The target is a bacterial nicotinamide-nucleotide amidohydrolase family protein.

Target sequence: MTIEQVLAEKLIAAGWTVAVAESCTGGGLGARITSVPGSSAYFTGGVISYSNAIKTGWLGVEASTIERDGAVSESVAGAMADGVRVRMKSDLGVGITGVAGPDGGSPLKPVGLVFIAVSIHGLIDARRCLFTGDRVAVRASAVETALQMLLAAVDSVHAKES

Starting binder, a nanobody numbered sequentially along its chain: QVQLQESGGGLVQAGGSLRLSCAASGRTSSINLMGWFRQAPGKEREFVAAILVSGGFTNYADSVKGRFTISRDNAKNTVYLQMNSLKPEDTAVYYCAAIVKLSRDSDYKYWGQGTQVTVSS

A model of the two together, with the target as the first chain:
Amino acid sequence: MTIEQVLAEKLIAAGWTVAVAESCTGGGLGARITSVPGSSAYFTGGVISYSNAIKTGWLGVEASTIERDGAVSESVAGAMADGVRVRMKSDLGVGITGVAGPDGGSPLKPVGLVFIAVSIHGLIDARRCLFTGDRVAVRASAVETALQMLLAAVDSVHAKES
Amino acid sequence: QVQLQESGGGLVQAGGSLRLSCAASGRTSSINLMGWFRQAPGKEREFVAAILVSGGFTNYADSVKGRFTISRDNAKNTVYLQMNSLKPEDTAVYYCAAIVKLSRDSDYKYWGQGTQVTVSS
């Protein structure tokens, strides 16, 4: 079974829903989740927050957080994850922000740097990743990591209830 | 059901540190999430920090980020709040609380008695 199929089974069994906030992945996470037939039972929707204005206006990310830490940061990824969860009224939220390349990197925030966060009831688990490869590879790795983090999140609450 | 007992409160000078503990007893296997709240005199109770008991997930109020750390010891069914760089504004009664069944509409159902933290200037 693919990871998105395993995730589907666990979300359905738990009666939980998920929403996604994506920047550098451009909708790739949502595409993977919805590739499973019947995903409307657990996928509520998402925001492709490619600009800072969308992060603030649609996800409620504080402008001061973006100013302080930059859009590619652990704090913004966490705020995106919780913002989309609240706005979409889901049980889980995911936030992805990073530098997929080939341009846009800097010494402090190089190409391949991606922050991924999951929110459950406002609690955040976040990961700083530095992926290798070209733009396609970085985006694919970020999506795969986000799916793994989502699966771990569902397992952390529901795996022992039965 | 679930009983929560806080400890570790006391008097500390500004800039100092203190560690609070919250021991859970009773039907502890049903607890999904534990957190800390505080209430200063004349103010409403406010959220401080929370942790998913199975681990990895935390949340902090903005006023304590970078200074406070929540952690857990599963073997002892105990959650800790490490409070560093304490300020007089942190003076409050600190309460431990728990959610048994986590959902998007869950609220904290079980509460401890509270432990006083006083930060002198």

Every structure here is predicted, and every outcome comes from comparing a model's interface scores rather than from measurement.

## Round 1

Q: Binder Ser54 touches target Ser156, while Phe57 covers target Val118, Ile120, Leu123, Ile124, Asp125 and Ala153. Binder Arg104 meets the target's Lys89–Asp91 loop through hydrogen bonds and a salt bridge. What do p.Ser54Asn, p.Phe57Val and p.Arg104Phe do together?

A: They are predicted to weaken binding greatly, and the starting design remains the current lead. The model cannot place the variant confidently. Losing either the broad ring or the charged side chain could be responsible.

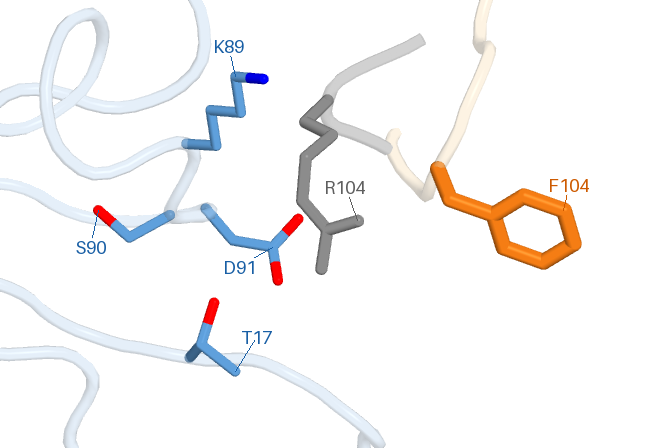
The replacement p.Arg104Phe is overlaid on the earlier pose, old side chain gray and new orange, with target Thr17, Lys89, Ser90 and Asp91 blue. Only one of the repeated predictions is pictured each time, with dashes for its possible hydrogen bonds; the discussion ignores those that don't recur across predictions.

## Round 2

Q: Binder Leu33, in CDR1, rests against target Leu123. How does p.Leu33Ile fare?

A: It comes out far ahead in the prediction and becomes the current lead. Ile33 keeps that contact and adds target His121. Branching closer to the backbone probably fits this spot better without adding bulk.

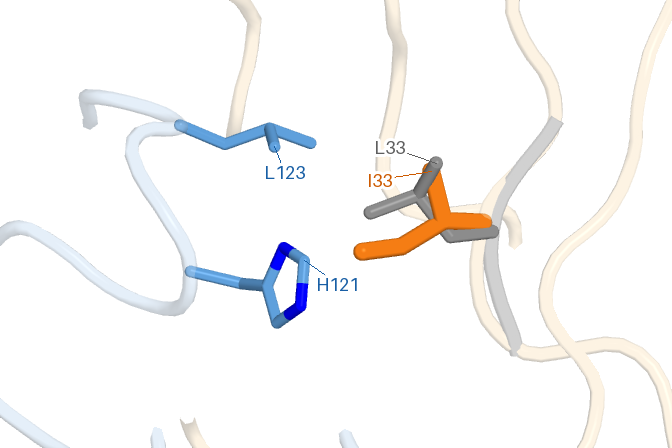
Here p.Leu33Ile appears beside target His121 and Leu123.

## Round 3

Q: Binder Ser30 has no steady partner, Leu52 grazes target Leu123 and Ser156, and Leu102 in CDR3 nestles against target Trp16, Ile120, His121 and Val157. What follows from p.Ser30Ala, p.Leu52Phe and p.Leu102Phe?

A: The variant is far less likely to bind, by the model, and is dropped. Yet Phe102 keeps the same partners, Phe52 lies against target Ser156 and Val157, and binder Arg104 gains a salt bridge to target Asp91. The contacts do not explain the loss.

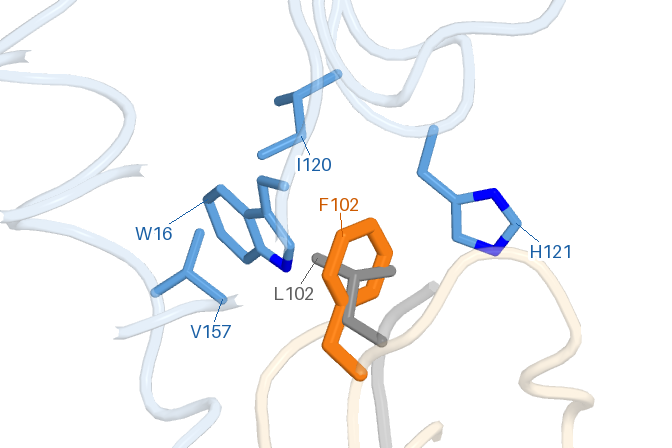
Target Trp16, Ile120, His121 and Val157 are drawn around p.Leu102Phe.

## Round 4

Q: Binder Ile33 contacts target His121 and Leu123, Thr58 shares a backbone hydrogen bond with target Ile124, and Ile99 brushes target His121. What about p.Ile33Ala, p.Thr58Ile and p.Ile99Leu?

A: The result is about level by the score, so the current lead stays. The backbone bond survives. Ala33 loses most of its contact, and binder Ala50 and Leu102 release target Leu123 and His121, respectively. Binder Leu52 and Leu99 pick up those same partners, which may compensate.

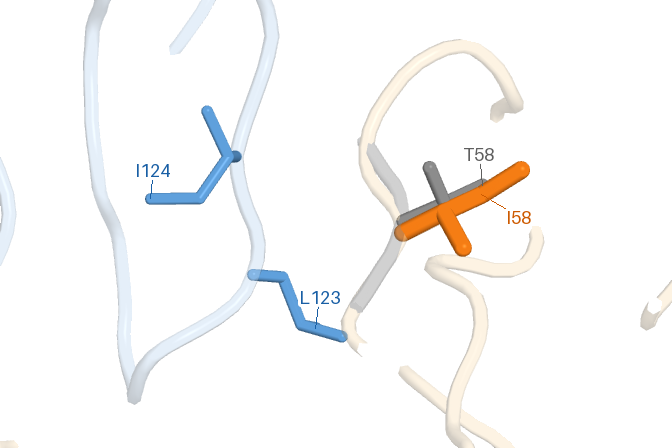
This view shows p.Thr58Ile with target Leu123 and Ile124.

## Round 5

Q: Binder Gly56, in CDR2, skims target Ile124 and Asp125. What is the effect of p.Gly56His?

A: Predicted binding is essentially unchanged, and the replacement is not kept. Histidine touches the same residues just as lightly, suggesting room for a side chain but little for it to grip.

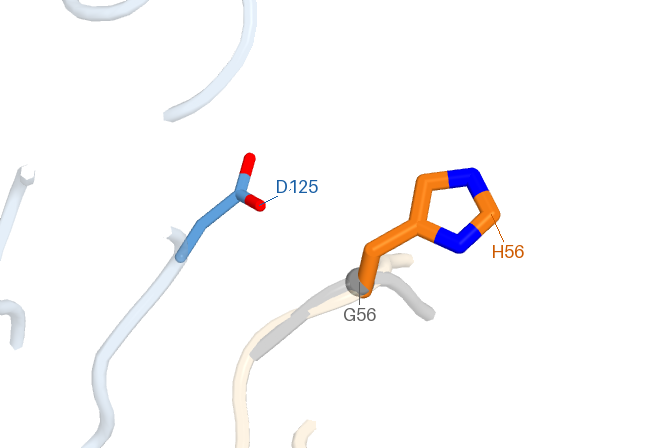
Target Asp125 is shown near p.Gly56His.

## Round 6

Q: In the binder's CDR2, Leu52 grazes target Leu123 and Ser156, Ser54 hydrogen-bonds to the target's Ser156 backbone, and Phe57 covers the patch around target Ile120. How do p.Leu52Trp, p.Ser54Thr and p.Phe57Val compare?

A: They fall far behind in the prediction, with no reliable pose, and are discarded. Val57 also appears in round 1 and may be too small for the patch, though neither round isolates it.

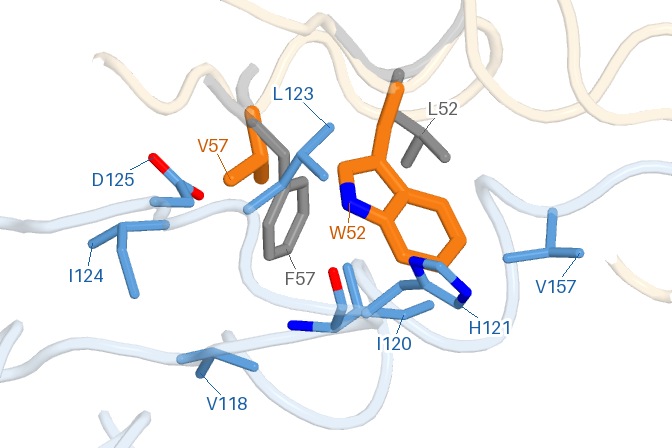
Overlaid on the earlier pose, p.Phe57Val and p.Leu52Trp appear with target residues including Val118, Ile120, Leu123 and Val157.

## Round 7

Q: Binder Lys101 just reaches target Glu161, and Leu102 sits against target Trp16, Ile120, His121 and Val157. What happens with p.Lys101His and p.Leu102His?

A: By the model, binding becomes much less likely, so the current lead stands. No trustworthy pose emerges. A polar ring may suit position 102's largely hydrophobic surroundings poorly, but losing the neighboring positive charge could also matter.

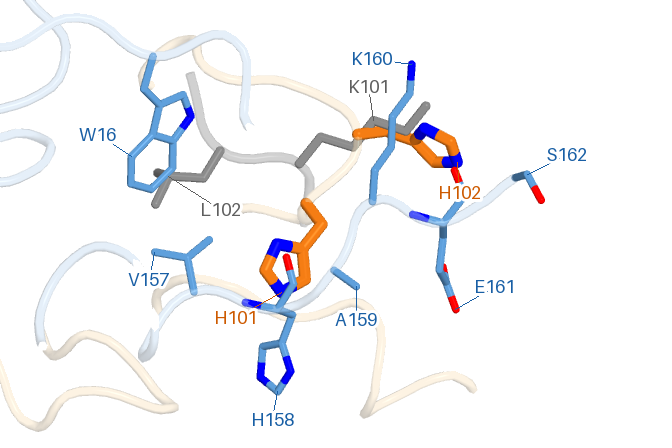
Both p.Leu102His and p.Lys101His are laid onto the earlier pose, with target Trp16 and Val157 through Ser162.

## Round 8

Q: Binder Ile33 lies against target His121 and Leu123, Ser54 bonds to the target's Ser156 backbone, and Asp105 has no stable contact. Where do p.Ile33Phe, p.Ser54Lys and p.Asp105Ser leave the design?

A: It is far inferior by the score and is set aside. Phe33 keeps both partners. Lys54 touches target Ser156 without the hydrogen bond, and binder Ser106 loses its bond to target His121. The bulky ring may disturb that neighborhood, although its effect is not isolated.

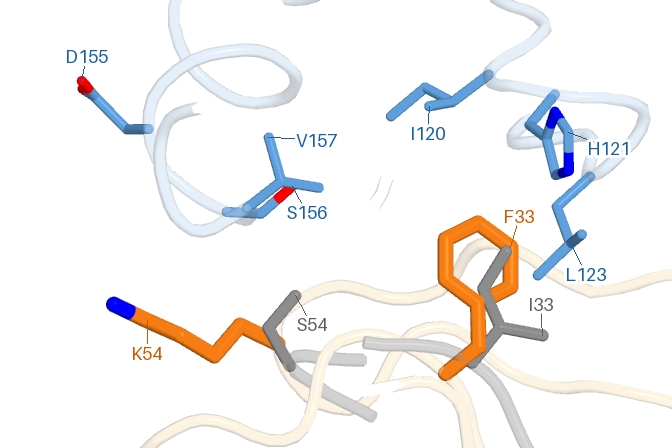
Here p.Ile33Phe and p.Ser54Lys appear with target residues including His121, Leu123 and Ser156.

## Round 9

Q: Binder Asn32 brushes target Val157, Ser54 bonds to target Ser156, and Ser103 skims target Asp91 and His121. What comes of p.Asn32Lys, p.Ser54Lys and p.Ser103Asn?

A: Together they are predicted to strengthen binding, and all enter the current lead. Lys32 hydrogen-bonds to the target's Val157 backbone and forms a salt bridge with target Glu161. Lys54 rests on target Ser156, Asn103 makes only light contacts, and binder Arg104 settles against target Asp91. Lys32's reach and charge are a plausible cause, but the credit belongs to the set.

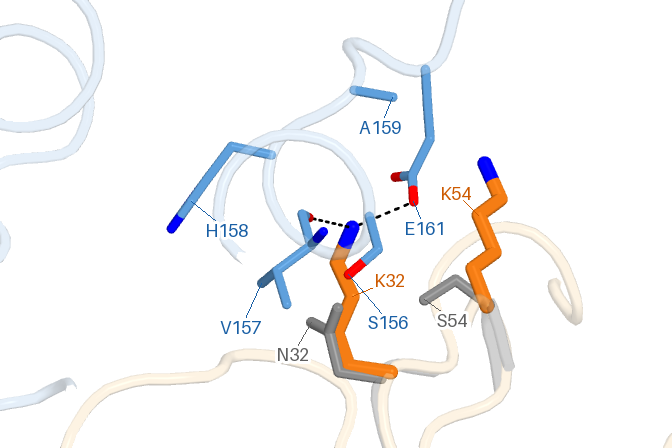
Target Ser156 through Ala159 and Glu161 accompany p.Asn32Lys and p.Ser54Lys.

## Round 10

Q: Binder Ser29, in CDR1, makes glancing contact with target Glu161. What does p.Ser29Ala do?

A: The variant is about as likely to bind, by the model, and is not adopted. Ala29 makes the same faint contact, so the hydroxyl probably contributes little.

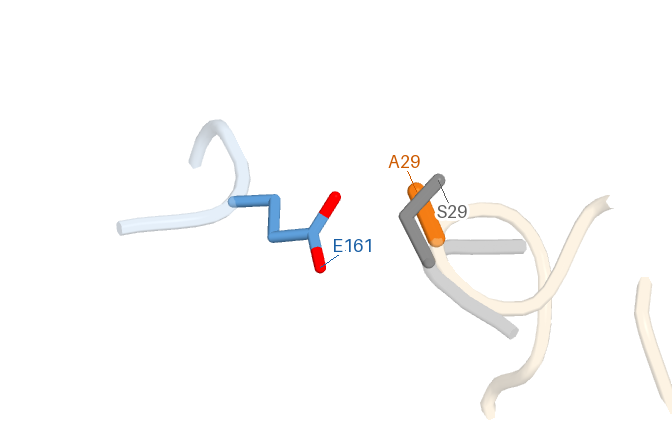
The replacement p.Ser29Ala is drawn with target Glu161.

## Round 11

Q: Binder Phe57 spans the target's strand residues Val118, Ile120, Leu123, Ile124 and Asp125, plus helical Ala153. How does p.Phe57Met perform?

A: It comes out behind in the prediction, so Phe57 stays. Methionine loses target Val118 and Ala153, although binder Ile99 gains contact with target His121 and binder Arg104 bonds to target Thr17. A slender, flexible chain apparently covers this mostly hydrophobic surface less well than a flat ring.

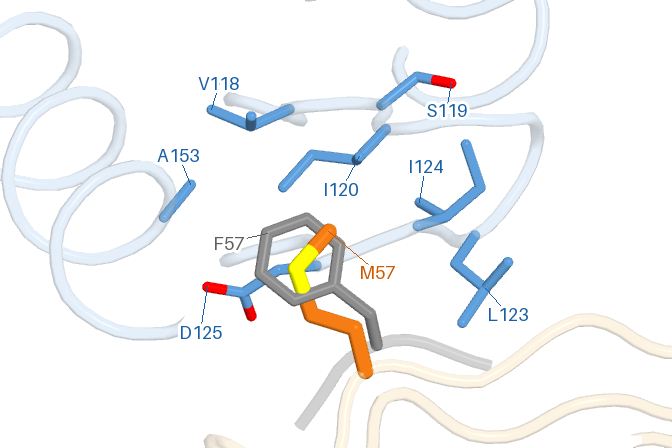
Target residues around p.Phe57Met include Val118, Ile120, Leu123 and Ala153.

## Round 12

Q: Binder Ile51, in CDR2, scarcely meets target Leu123. What results from p.Ile51Met?

A: The prediction is roughly a tie, and the current lead is retained. Met51 stays marginal to the interface, which may explain the tolerance, even though binder Ala50 loses contact with target Leu123.

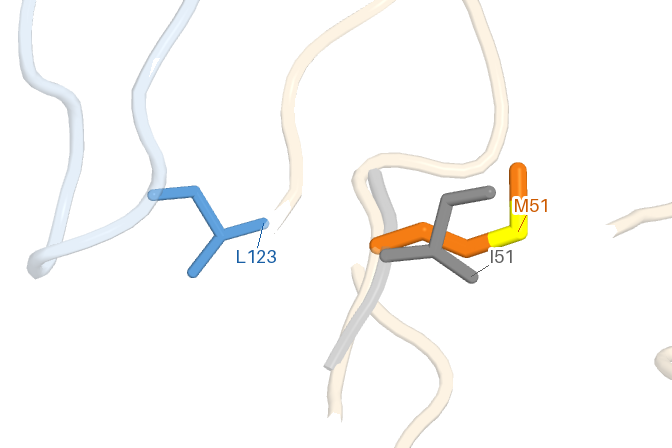
This close-up shows p.Ile51Met and target Leu123.

## Round 13

Q: Binder Gly56 skims target Ile124 and Asp125, while Leu102 contacts target Trp16, Ile120, His121 and Val157. How do p.Gly56His and p.Leu102Val fare?

A: The pair is superior by the score and joins the current lead. His56 still touches only lightly. Val102 keeps target Trp16 and Val157 and adds a hydrogen bond from its backbone to that tryptophan, while binder Ile99 takes up target His121. Since p.Gly56His alone is neutral in round 5, valine is the likelier cause, perhaps because its shorter side chain lets the backbone approach.

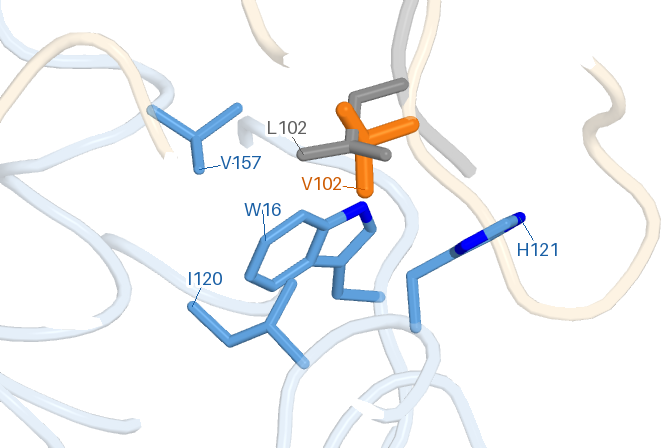
Here p.Leu102Val sits among target Trp16, Ile120, His121 and Val157.

## Round 14

Q: Binder Phe57 covers its broad patch, Thr58 pairs with the target's Ile124 backbone, and Arg104 bonds to target Lys89 and Asp91. What do p.Phe57Leu, p.Thr58Asn and p.Arg104Lys bring?

A: Binding is predicted to weaken, and none is kept. Asn58 preserves the backbone pairing, but Leu57 misses target Val118 and Ala153, Lys104 lacks the bond to the target's Lys89 backbone, and binder Lys54 leaves target Ser156. Keeping hydrophobicity and charge seems insufficient when side-chain shapes change.

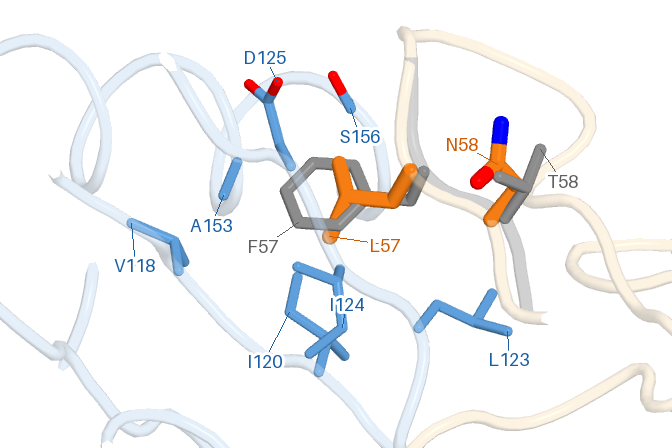
Both p.Phe57Leu and p.Thr58Asn appear with target residues including Val118, Ile124 and Ala153.

## Round 15

Q: Binder Thr58 bonds backbone to backbone with target Ile124, and Arg104 engages target Lys89, Ser90 and Asp91. What follows p.Thr58Pro and p.Arg104Gln?

A: The variant lands far behind in the prediction and is dropped. Its placement is uncertain, but chemistry suggests two causes: proline restricts the backbone and has no amide hydrogen to donate, while glutamine lacks arginine's charge and reach.

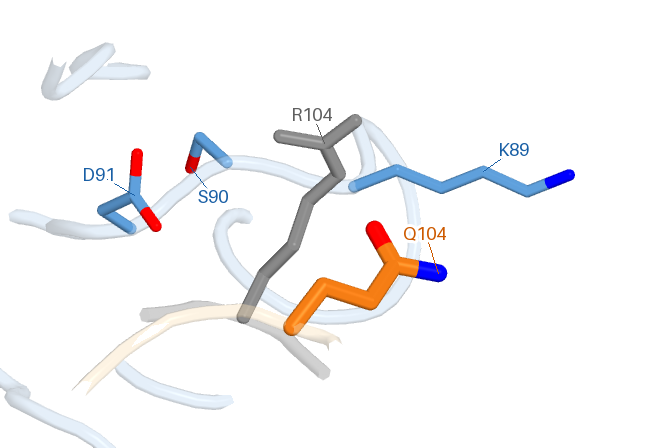
Laid onto the earlier pose, p.Arg104Gln is shown with target Lys89, Ser90 and Asp91.

## Round 16

Q: Binder Lys54 leans on target Ser156, and Asp107 has no consistent target partner. What is the effect of p.Lys54Leu and p.Asp107Tyr?

A: The model finds this variant less likely to bind, and it is not kept. Leu54 retains the contact and Tyr107 gains none, but binder Ser106 loses its backbone bond to target His121. An indirect shift in CDR3 may be responsible.

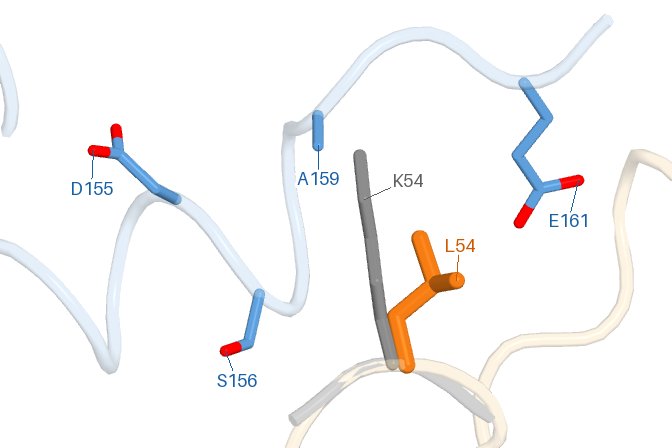
Target Asp155, Ser156, Ala159 and Glu161 are drawn with p.Lys54Leu.

## What the target wants

The best design comes from round 13 and is far superior to the start by the score, with a confidently predicted interface. It carries p.Asn32Lys, p.Leu33Ile, p.Ser54Lys, p.Gly56His, p.Leu102Val and p.Ser103Asn.

Final sequence: QVQLQESGGGLVQAGGSLRLSCAASGRTSSIKIMGWFRQAPGKEREFVAAILVKGHFTNYADSVKGRFTISRDNAKNTVYLQMNSLKPEDTAVYYCAAIVKVNRDSDYKYWGQGTQVTVSS

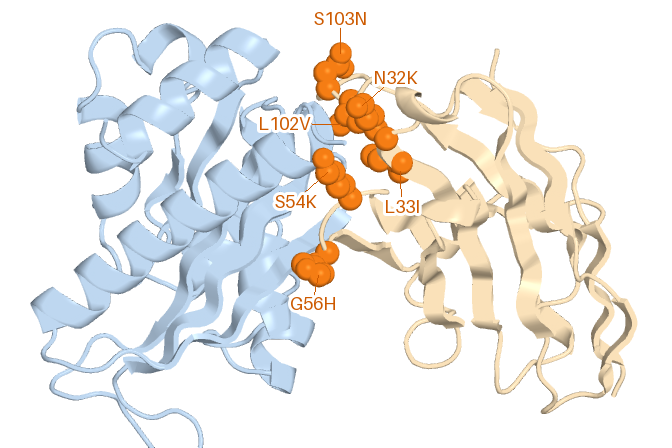
The whole final complex shows the target in pale blue and the binder in pale orange, with changed side chains as orange spheres.

The predictions favor a broad aromatic ring at binder position 57 over the target's hydrophobic strands, and compact, branched side chains nearby: Ile33 against target His121 and Leu123, and Val102 against target Trp16 and Val157. They also favor long, positive side chains that reach the target's backbone, with Arg104 at target Lys89 and probably Lys32 at target Val157, although the salt bridge to target Glu161 does not persist. Hydrogen bonds from binder Thr58, Asn59 and Ser106 to target Ile124, Gly122 and His121, respectively, complete the polar network.

The predictions argue against giving up the ring at binder position 57. Less certainly, because these replacements come in groups, they discourage rings at 33, 52 and 102, proline at 58, replacing Arg104, and changes that cost Ser106 its backbone hydrogen bond.